# Reshaping a minibinder against a GCN5-related N-acetyltransferase

The starting design was a helical minibinder of 87 residues, lying with its second helix against a GCN5-related N-acetyltransferase from Terriglobia.

Target sequence: MTETRIRPATSADIATVVRHRQQMFADMGRGTRADLDAMGTTTTTYLRDAMPAGRYQGWLAETAEGRVVAGVGIAIVAWPGSPDDLAPRRGWVINVYTEAEYRRRGIAKRLMEMLVEWCRANGFGSVALHASPLGRALYEGIGFKPTNEMRLKL

Starting design: SKDLEKLRSLLKELGLEDLSKKDVEFILNNLEFYADMLPDPEEDKFSEKERKIFRKSVEALYEEVKKRRPLKVSKEKFVEVFMKFID

In silico complex, binder last:
Amino acid sequence: MTETRIRPATSADIATVVRHRQQMFADMGRGTRADLDAMGTTTTTYLRDAMPAGRYQGWLAETAEGRVVAGVGIAIVAWPGSPDDLAPRRGWVINVYTEAEYRRRGIAKRLMEMLVEWCRANGFGSVALHASPLGRALYEGIGFKPTNEMRLKL
Amino acid sequence: SKDLEKLRSLLKELGLEDLSKKDVEFILNNLEFYADMLPDPEEDKFSEKERKIFRKSVEALYEEVKKRRPLKVSKEKFVEVFMKFID
């Protein structure tokens, strides 16, 4: 049995969340070390502003000894709504990461469930993410559906 | 680690012992991520639904590894062998 507890992330956890994001991309083979360092800086700046403003919500899994071993977060924006979803906000899941030694214990699943339930309780009509090709089947299996998002690279 | 030893055994079964350290780590990290997003099985076995999700994920992994280097194994064989990762 996994003996971890899930708690909300606070501004004191920013360095940990930044490291999780860097490791997530590194594990996917995306970005050089320099790219990940640069992203670490932009992520830190983002979290310092977004967390107190309520535009980022995160959760961390801790061992009984207080070691953080996994995390998940959601980036939140105000949104005008649509006829099929009038909610005044949208959210994108980011920073899904579990330390290698703690994988295969269902921690990532528990974190995602906590995030989804929080979103349901906090006025979200949906939760989104951008899946890499490697993660697409996994997230579809959890219940995410592809959409018609189009992206123009500038 | 126990997962790394299992992966190396599966790579040997596929005739892929010559993969670089970076390629082995890439494969391991993705297999562990796939298994970690699934429930921790109480009896060390994943359900049929969970196995189907893992299988589709391993199919995507095959395509990404193939982009990095030629593979002399079929997708079908690759997937069948790597399904053993969660056995």

All structures and effects on binding described here were computed, not measured in a laboratory.

The site had a polar side and a greasy side. On the first, binder Glu32 and Asp3 paired with target Arg103 and Arg104 respectively, while binder Asp36 hydrogen-bonded to the loop carrying them. On the second, binder Phe33, Met37, Leu38 and Ile53 gathered around target Leu138, and binder Phe26, Leu61 and Glu64 met target Leu134. Each step mutated the running best, initially this design.

## Step 1: E32Y

Binder Glu32, which lay along target Arg103 in a salt bridge, became tyrosine. The mutation was predicted to impair binding and was dropped. No reliable bound arrangement emerged, plausibly because a neutral ring could not replace the attraction between acid and arginine.

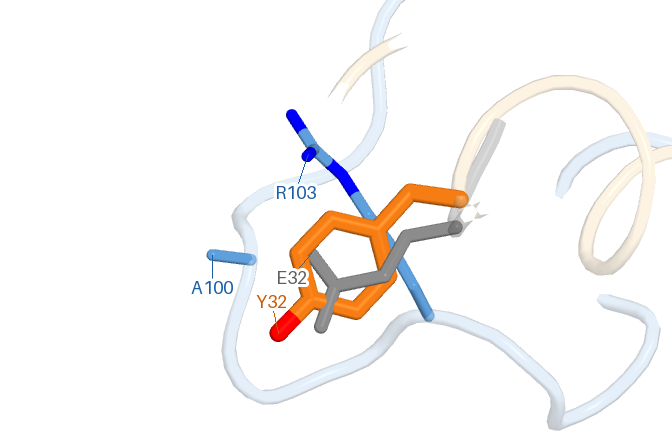
E32Y is shown with the old side chain in gray, the new one in orange, and target Ala100 and Arg103 in blue. The close-ups each come from a single predicted structure, whose polar contacts are dashed; only those that persist from model to model count as bonds in the text.

## Step 2: L38A and I53K

Binder Leu38 and Ile53 both touched target Leu138, and the isoleucine also reached target Gly141. With alanine and lysine in their places, the design came out far behind in the prediction and could not be placed with confidence. Shrinking one hydrophobic side chain and charging another probably spoiled the cover over that leucine, though their shares were not separated.

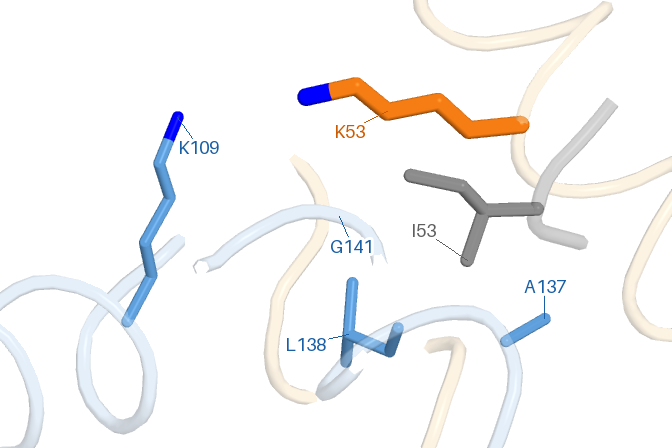
I53K is shown near target Lys109, Ala137, Leu138 and Gly141.

## Step 3: F33Q and D36T

Glutamine replaced binder Phe33, a neighbour of target Leu138, and threonine replaced binder Asp36, which hydrogen-bonded to target Thr98 and the Arg104 backbone. The pair underperformed badly in silico, leaving the binder's position uncertain. Losing the ring, the charge or both could have been responsible.

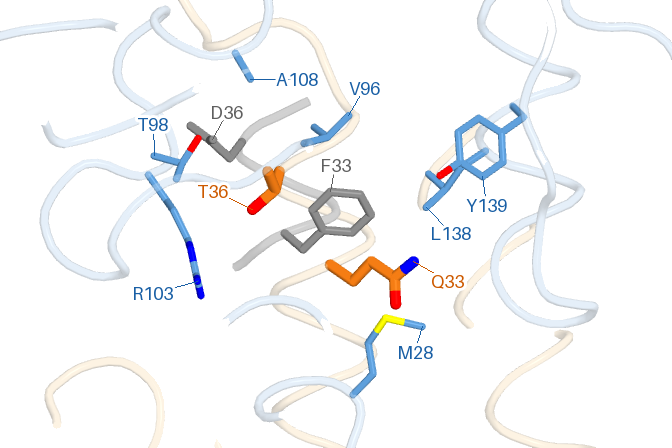
F33Q and D36T appear among target Val96, Thr98, Arg103 and Leu138.

## Step 4: D3E and F85M

Both mutations concerned target Arg104, which binder Asp3 held by a salt bridge and binder Phe85 met through packing and a backbone hydrogen bond. Together they were predicted to impair binding severely, and no trustworthy complex formed. Although charge and hydrophobicity were conserved, the new lengths and shapes may have fitted poorly.

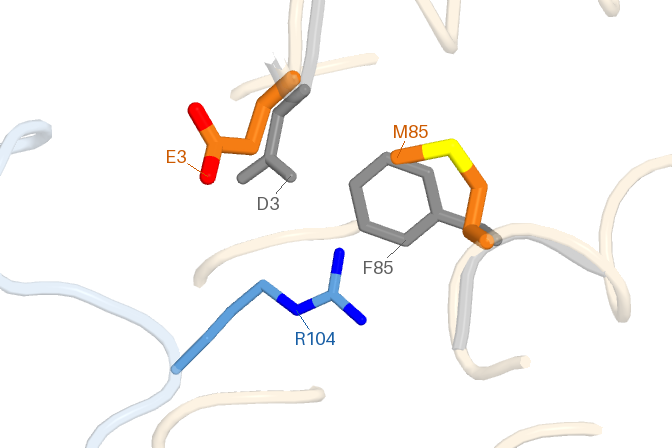
D3E and F85M are drawn with target Arg104.

## Step 5: D36L

Binder Asp36 alone now became leucine, giving up the carboxylate that met target Thr98 and the Arg104 backbone. This design came out behind in the prediction, with no dependable placement. Leucine has a similar branched shape but no side-chain hydrogen-bond acceptor, suggesting that this pocket needed polar chemistry.

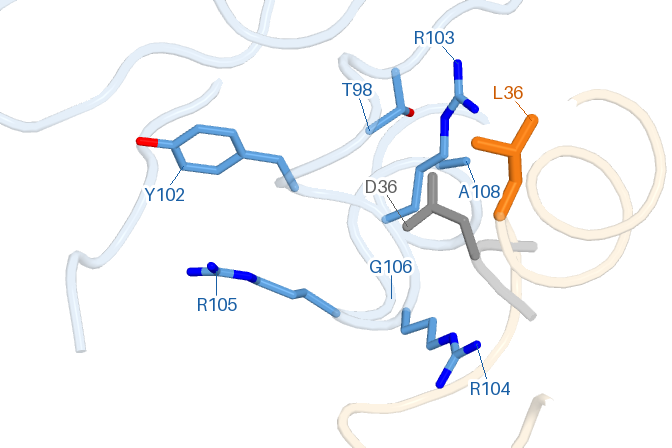
D36L is shown beside target Thr98, Arg103, Arg104, Gly106 and Ala108.

## Step 6: F33E

Glutamate took the place of binder Phe33, whose ring rested on target Leu138. The variant underperformed in silico, so the starting design remained the running best. Its docking was unresolved, but burying a charge against a hydrophobic surface would be expected to cost binding energy.

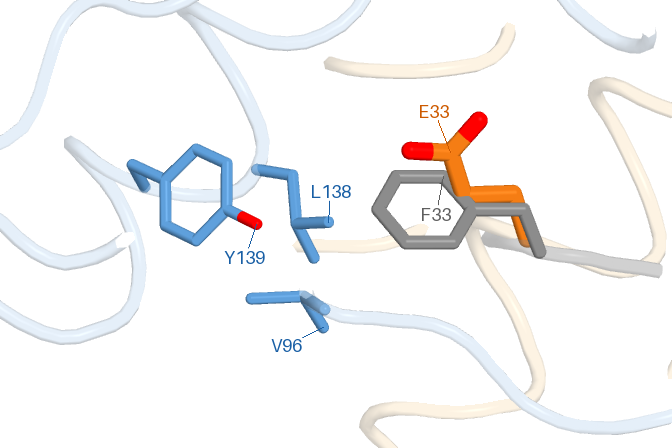
F33E is shown with target Val96, Leu138 and Tyr139.

## Step 7: S57F

In the third helix, binder Ser57 only grazed target Ala137 and Leu138. Changing it to phenylalanine was predicted to improve binding, and this became the running best.

The new ring lay against target Leu134. Binder Phe33 gained contact with target Tyr139, and binder Tyr34 reached target Gly135 and hydrogen-bonded to the Leu138 backbone. Filling space beside the greasy patch apparently outweighed the losses, as binder Ile53 left target Leu138 and binder Phe85 left target Arg104.

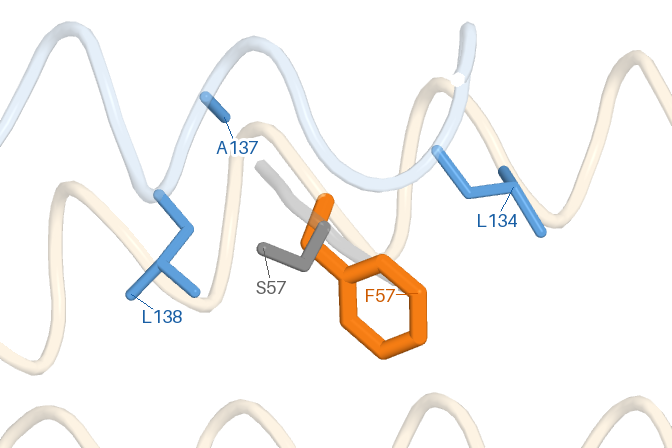
S57F appears beside target Leu134, Ala137 and Leu138.

## Step 8: D3W

Binder Asp3, the first helix's salt-bridge partner for target Arg104, became tryptophan. The design fell far behind the running best in the prediction. The indole still touched that arginine, but the charge pairing was gone, as were hydrogen bonds from binder Asp36 to the target Arg105 backbone and from the binder Leu38 backbone to target Lys109. The acid may have helped seat the binder against the whole loop.

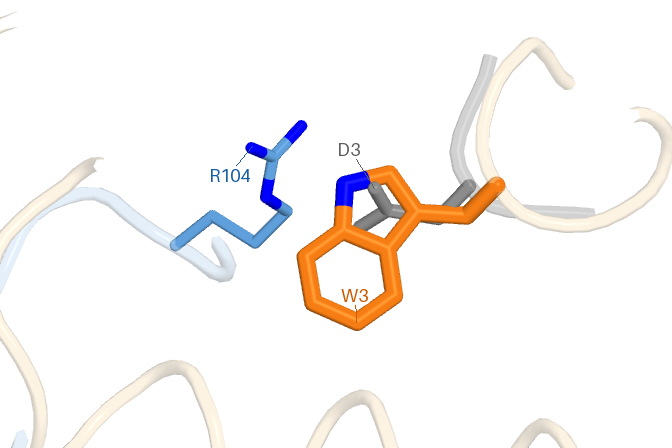
D3W is shown next to target Arg104.

## Step 9: E32Q and F33N

Amides replaced binder Glu32, paired with target Arg103, and binder Phe33, now nestled among target Val96, Leu138 and Tyr139. The combination greatly underperformed in silico. Binder Gln32 still touched the arginine but made no salt bridge, while Asn33 turned to hydrogen-bond with target Asp27 and Arg103. Binder Tyr34 also lost hold of target Leu134 and Gly135. The new polar bonds seemingly could not repay these losses.

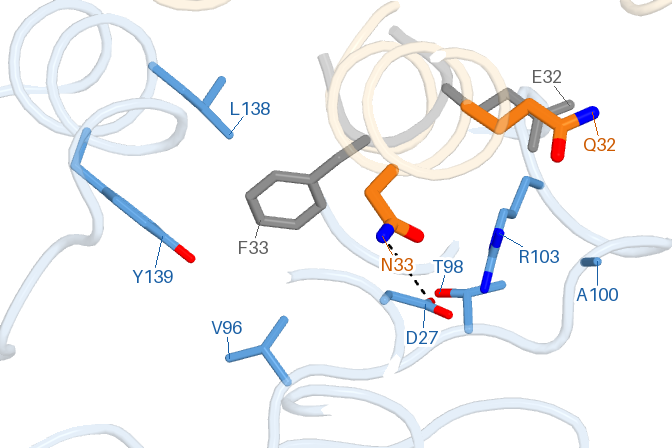
E32Q and F33N are drawn with target Asp27, Val96, Arg103, Leu138 and Tyr139.

## Step 10: F33I

Isoleucine was tried next in place of binder Phe33, against target Val96, Leu138 and Tyr139. This single mutation was predicted to impair binding sharply, and it yielded no convincing complex. Hydrophobicity alone appeared insufficient: a shorter, branched side chain probably could not match the ring's reach and flat face.

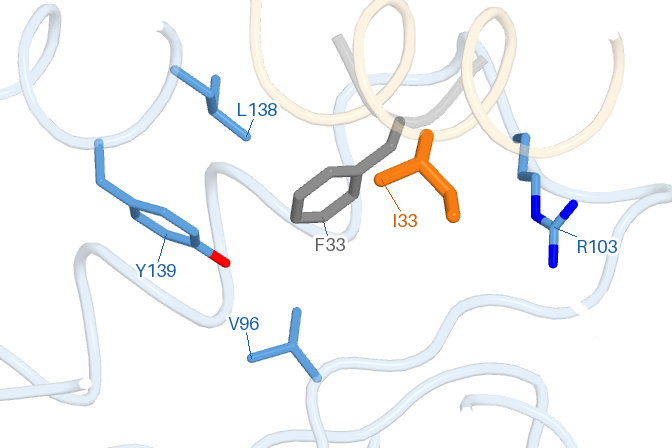
F33I is shown among target Val96, Arg103, Leu138 and Tyr139.

## Step 11: P39N and K49R

Binder Pro39, in a loop, brushed target Lys109, and binder Lys49, in the third helix, skimmed target Gly141. Changed to asparagine and arginine, they left the design far behind in the prediction. They hydrogen-bonded to the target backbone at Arg104 and Gly141 respectively, but binder Leu38 lost its backbone bond to target Lys109, and binder Pro41 left target Gly106. The binder's loop may have shifted unfavorably, although neither mutation was tested alone.

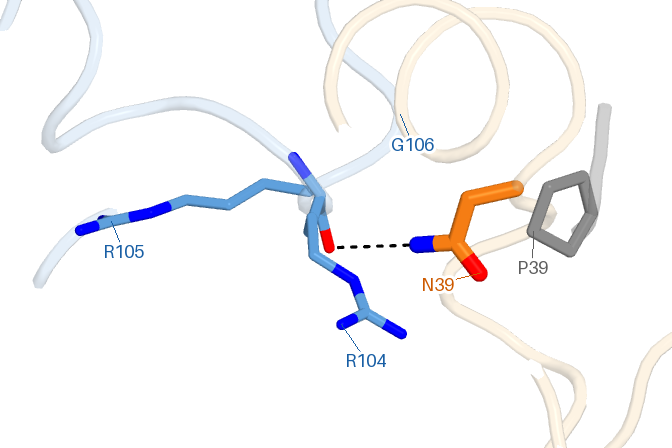
P39N appears with target Arg104, Arg105 and Gly106.

## Step 12: D44M

Binder Asp44, a loop residue without a lasting target contact, became methionine. The result outperformed the running best in silico and replaced it. Met44 lay against target Arg104 and Arg105, while target Lys109 gained a backbone-to-backbone hydrogen bond with binder Asp36 and a contact with binder Pro41. Arginine has a hydrocarbon stem beneath its charge, which likely suited the flexible methionine.

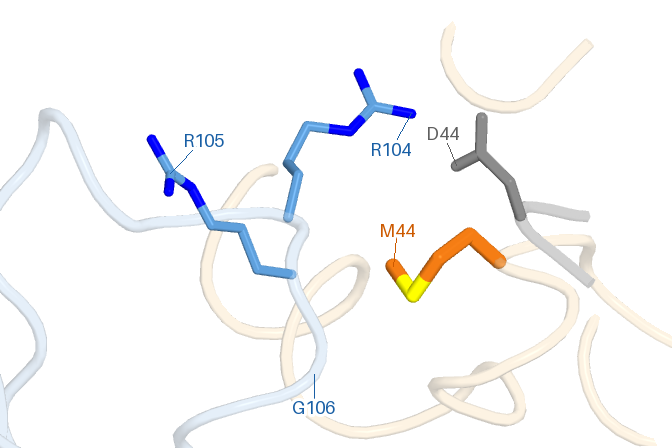
D44M is shown alongside target Arg104, Arg105 and Gly106.

## Step 13: F26V and M37R

Binder Phe26 bridged target Met28 and Leu134, and binder Met37 sat among target Ala108, Met112 and Leu138. Substituting valine and arginine was predicted to impair binding greatly. The binder found no well-defined seat, perhaps because valine left a gap, because arginine brought charge into a nonpolar hollow, or both.

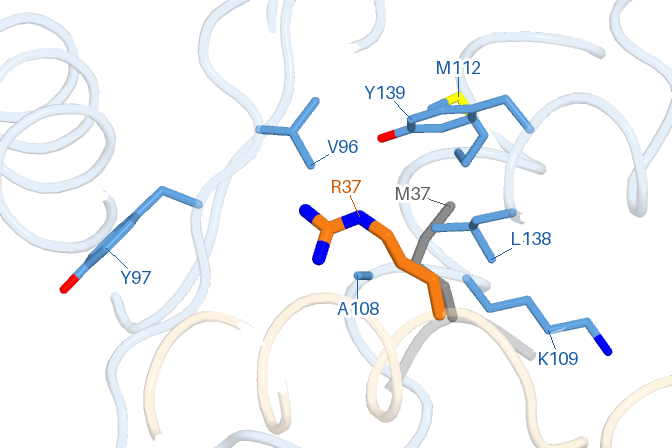
M37R is drawn among target Val96, Ala108, Met112, Leu138 and Tyr139.

## Step 14: F57W

Binder Phe57, resting on target Leu134, was enlarged to tryptophan. The design underperformed by a wide margin in silico. Trp57 kept that contact, but binder Tyr34 lost its hydrogen bonds to the target backbone at Leu134 and Leu138, along with its contact to Gly135. A space that accommodated phenylalanine was possibly too tight for the larger ring.

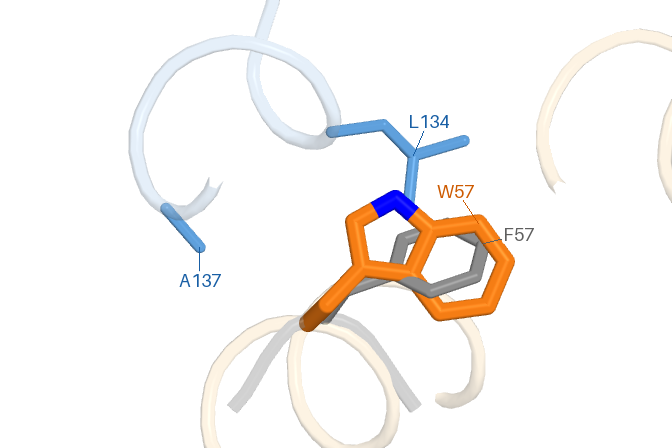
F57W is shown with target Leu134 and Ala137.

## Step 15: F33Y and Y34L

Binder Phe33, against target Val96, Leu138 and Tyr139, gained a hydroxyl. Leucine replaced binder Tyr34, which spread over target Leu134, Gly135, Ala137 and Leu138 and hydrogen-bonded to the backbone there. In the prediction, this pair came out far behind.

Binder Tyr33 kept its neighbours and added a hydrogen bond to target Tyr139, whereas Leu34 scarcely reached target Leu138. The cost could have come from burying the hydroxyl or from an awkwardly fitting leucine.

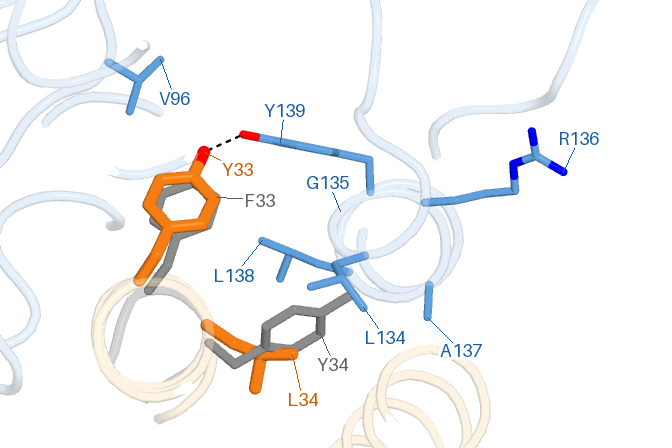
F33Y and Y34L appear with target Val96, Leu134, Gly135, Leu138 and Tyr139.

## Step 16: Y34A and P39V

Binder Tyr34, with those same contacts, became alanine, and binder Pro39, lightly touching target Lys109, became valine. The pair was predicted to improve binding and was carried forward.

Binder Ala34 touched target Leu138, and Val39 met target Arg105. Binder Met37 reached target Tyr139, Ile53 returned to target Leu138, and Glu50 formed a salt bridge with target Lys109, although binder Pro41 left that lysine and Met44 left target Arg104. The tyrosine's hydrogen bonds were thus dispensable in this setting. Perhaps the two mutations let the binder settle more snugly, but neither could be credited alone.

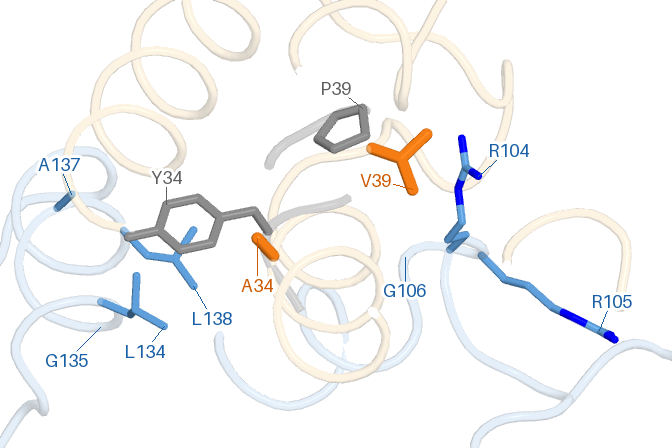
Y34A and P39V are shown with target Arg104, Arg105, Leu134 and Leu138.

## Step 17: R69T

Binder Arg69, in a loop with no persistent target contact, became threonine. The prediction came out about level, and the running best stayed. Threonine made no stable contact either, as expected for a position away from the interface.

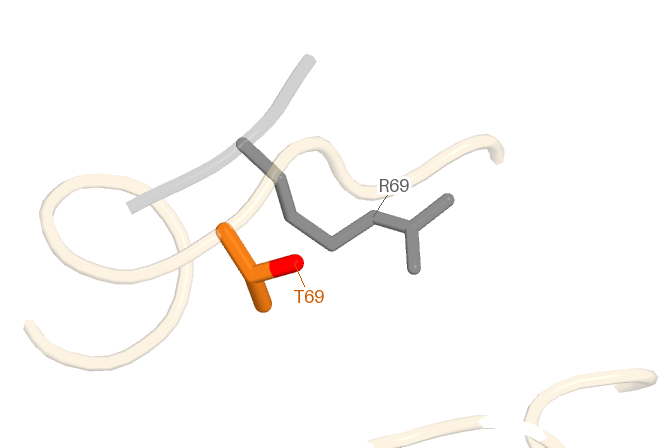
R69T is shown with no target residue near enough to draw.

## Step 18: N30E

Binder Asn30, touching target Leu134 from the second helix, became glutamate. Predicted binding was essentially unchanged, and the mutation was not kept. Glu30 preserved the contact, while binder Asn29 lost its hydrogen bond to target Asp27, apparently at little cost.

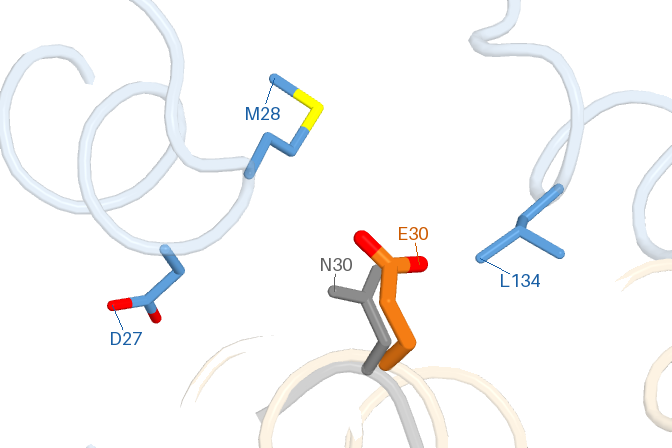
N30E appears near target Asp27, Met28 and Leu134.

## The design with Y34A, P39V, D44M and S57F

The overall best was the design from step 16, which came out far ahead of the start in the prediction and had a confidently modelled interface.

Final design: SKDLEKLRSLLKELGLEDLSKKDVEFILNNLEFAADMLVDPEEMKFSEKERKIFRKFVEALYEEVKKRRPLKVSKEKFVEVFMKFID

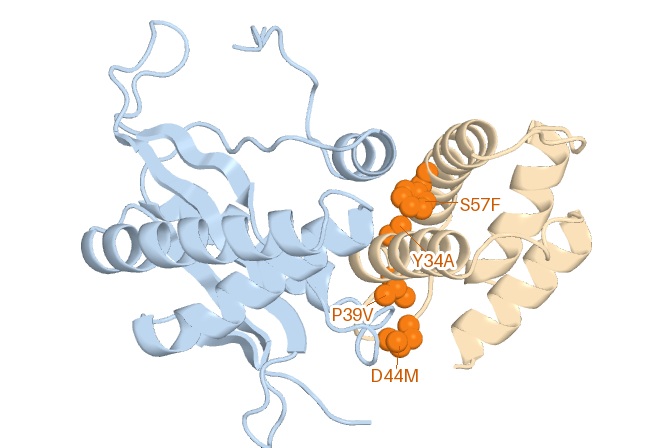
The whole final complex is shown with the target in pale blue, the binder in pale orange, and side chains that differ from the start as orange spheres.

## What this target wanted from a binder

Along the target's arginine-rich loop, the predictions favored well-placed acids. Binder Asp36 was central, ending with hydrogen bonds to target Thr98 and to the backbone from Arg104 through Lys109. Binder Asp3, Glu32 and Glu50 paired with target Arg104, Arg103 and Lys109 respectively. Nonpolar side chains suited the loop's flank, where binder Val39 and Met44 lay against target Arg105.

On the hydrophobic side, they favored close fit over sheer bulk. That meant phenylalanine at binder position 33 against target Val96 and Leu138, and at position 57 against target Leu134. Binder Phe26, Met37, Leu38 and Ile53 completed the cover, though they were only mutated in pairs, and alanine served at position 34 when accompanied by Val39.

The predictions argued against removing the acids at binder positions 3, 32 and 36, putting polar or branched side chains at 33, enlarging 57 to tryptophan, or bringing charge into the greasy patch. Several designs gained hydrogen bonds yet fell far behind, so the predictions favored judging each new contact together with whatever it displaced.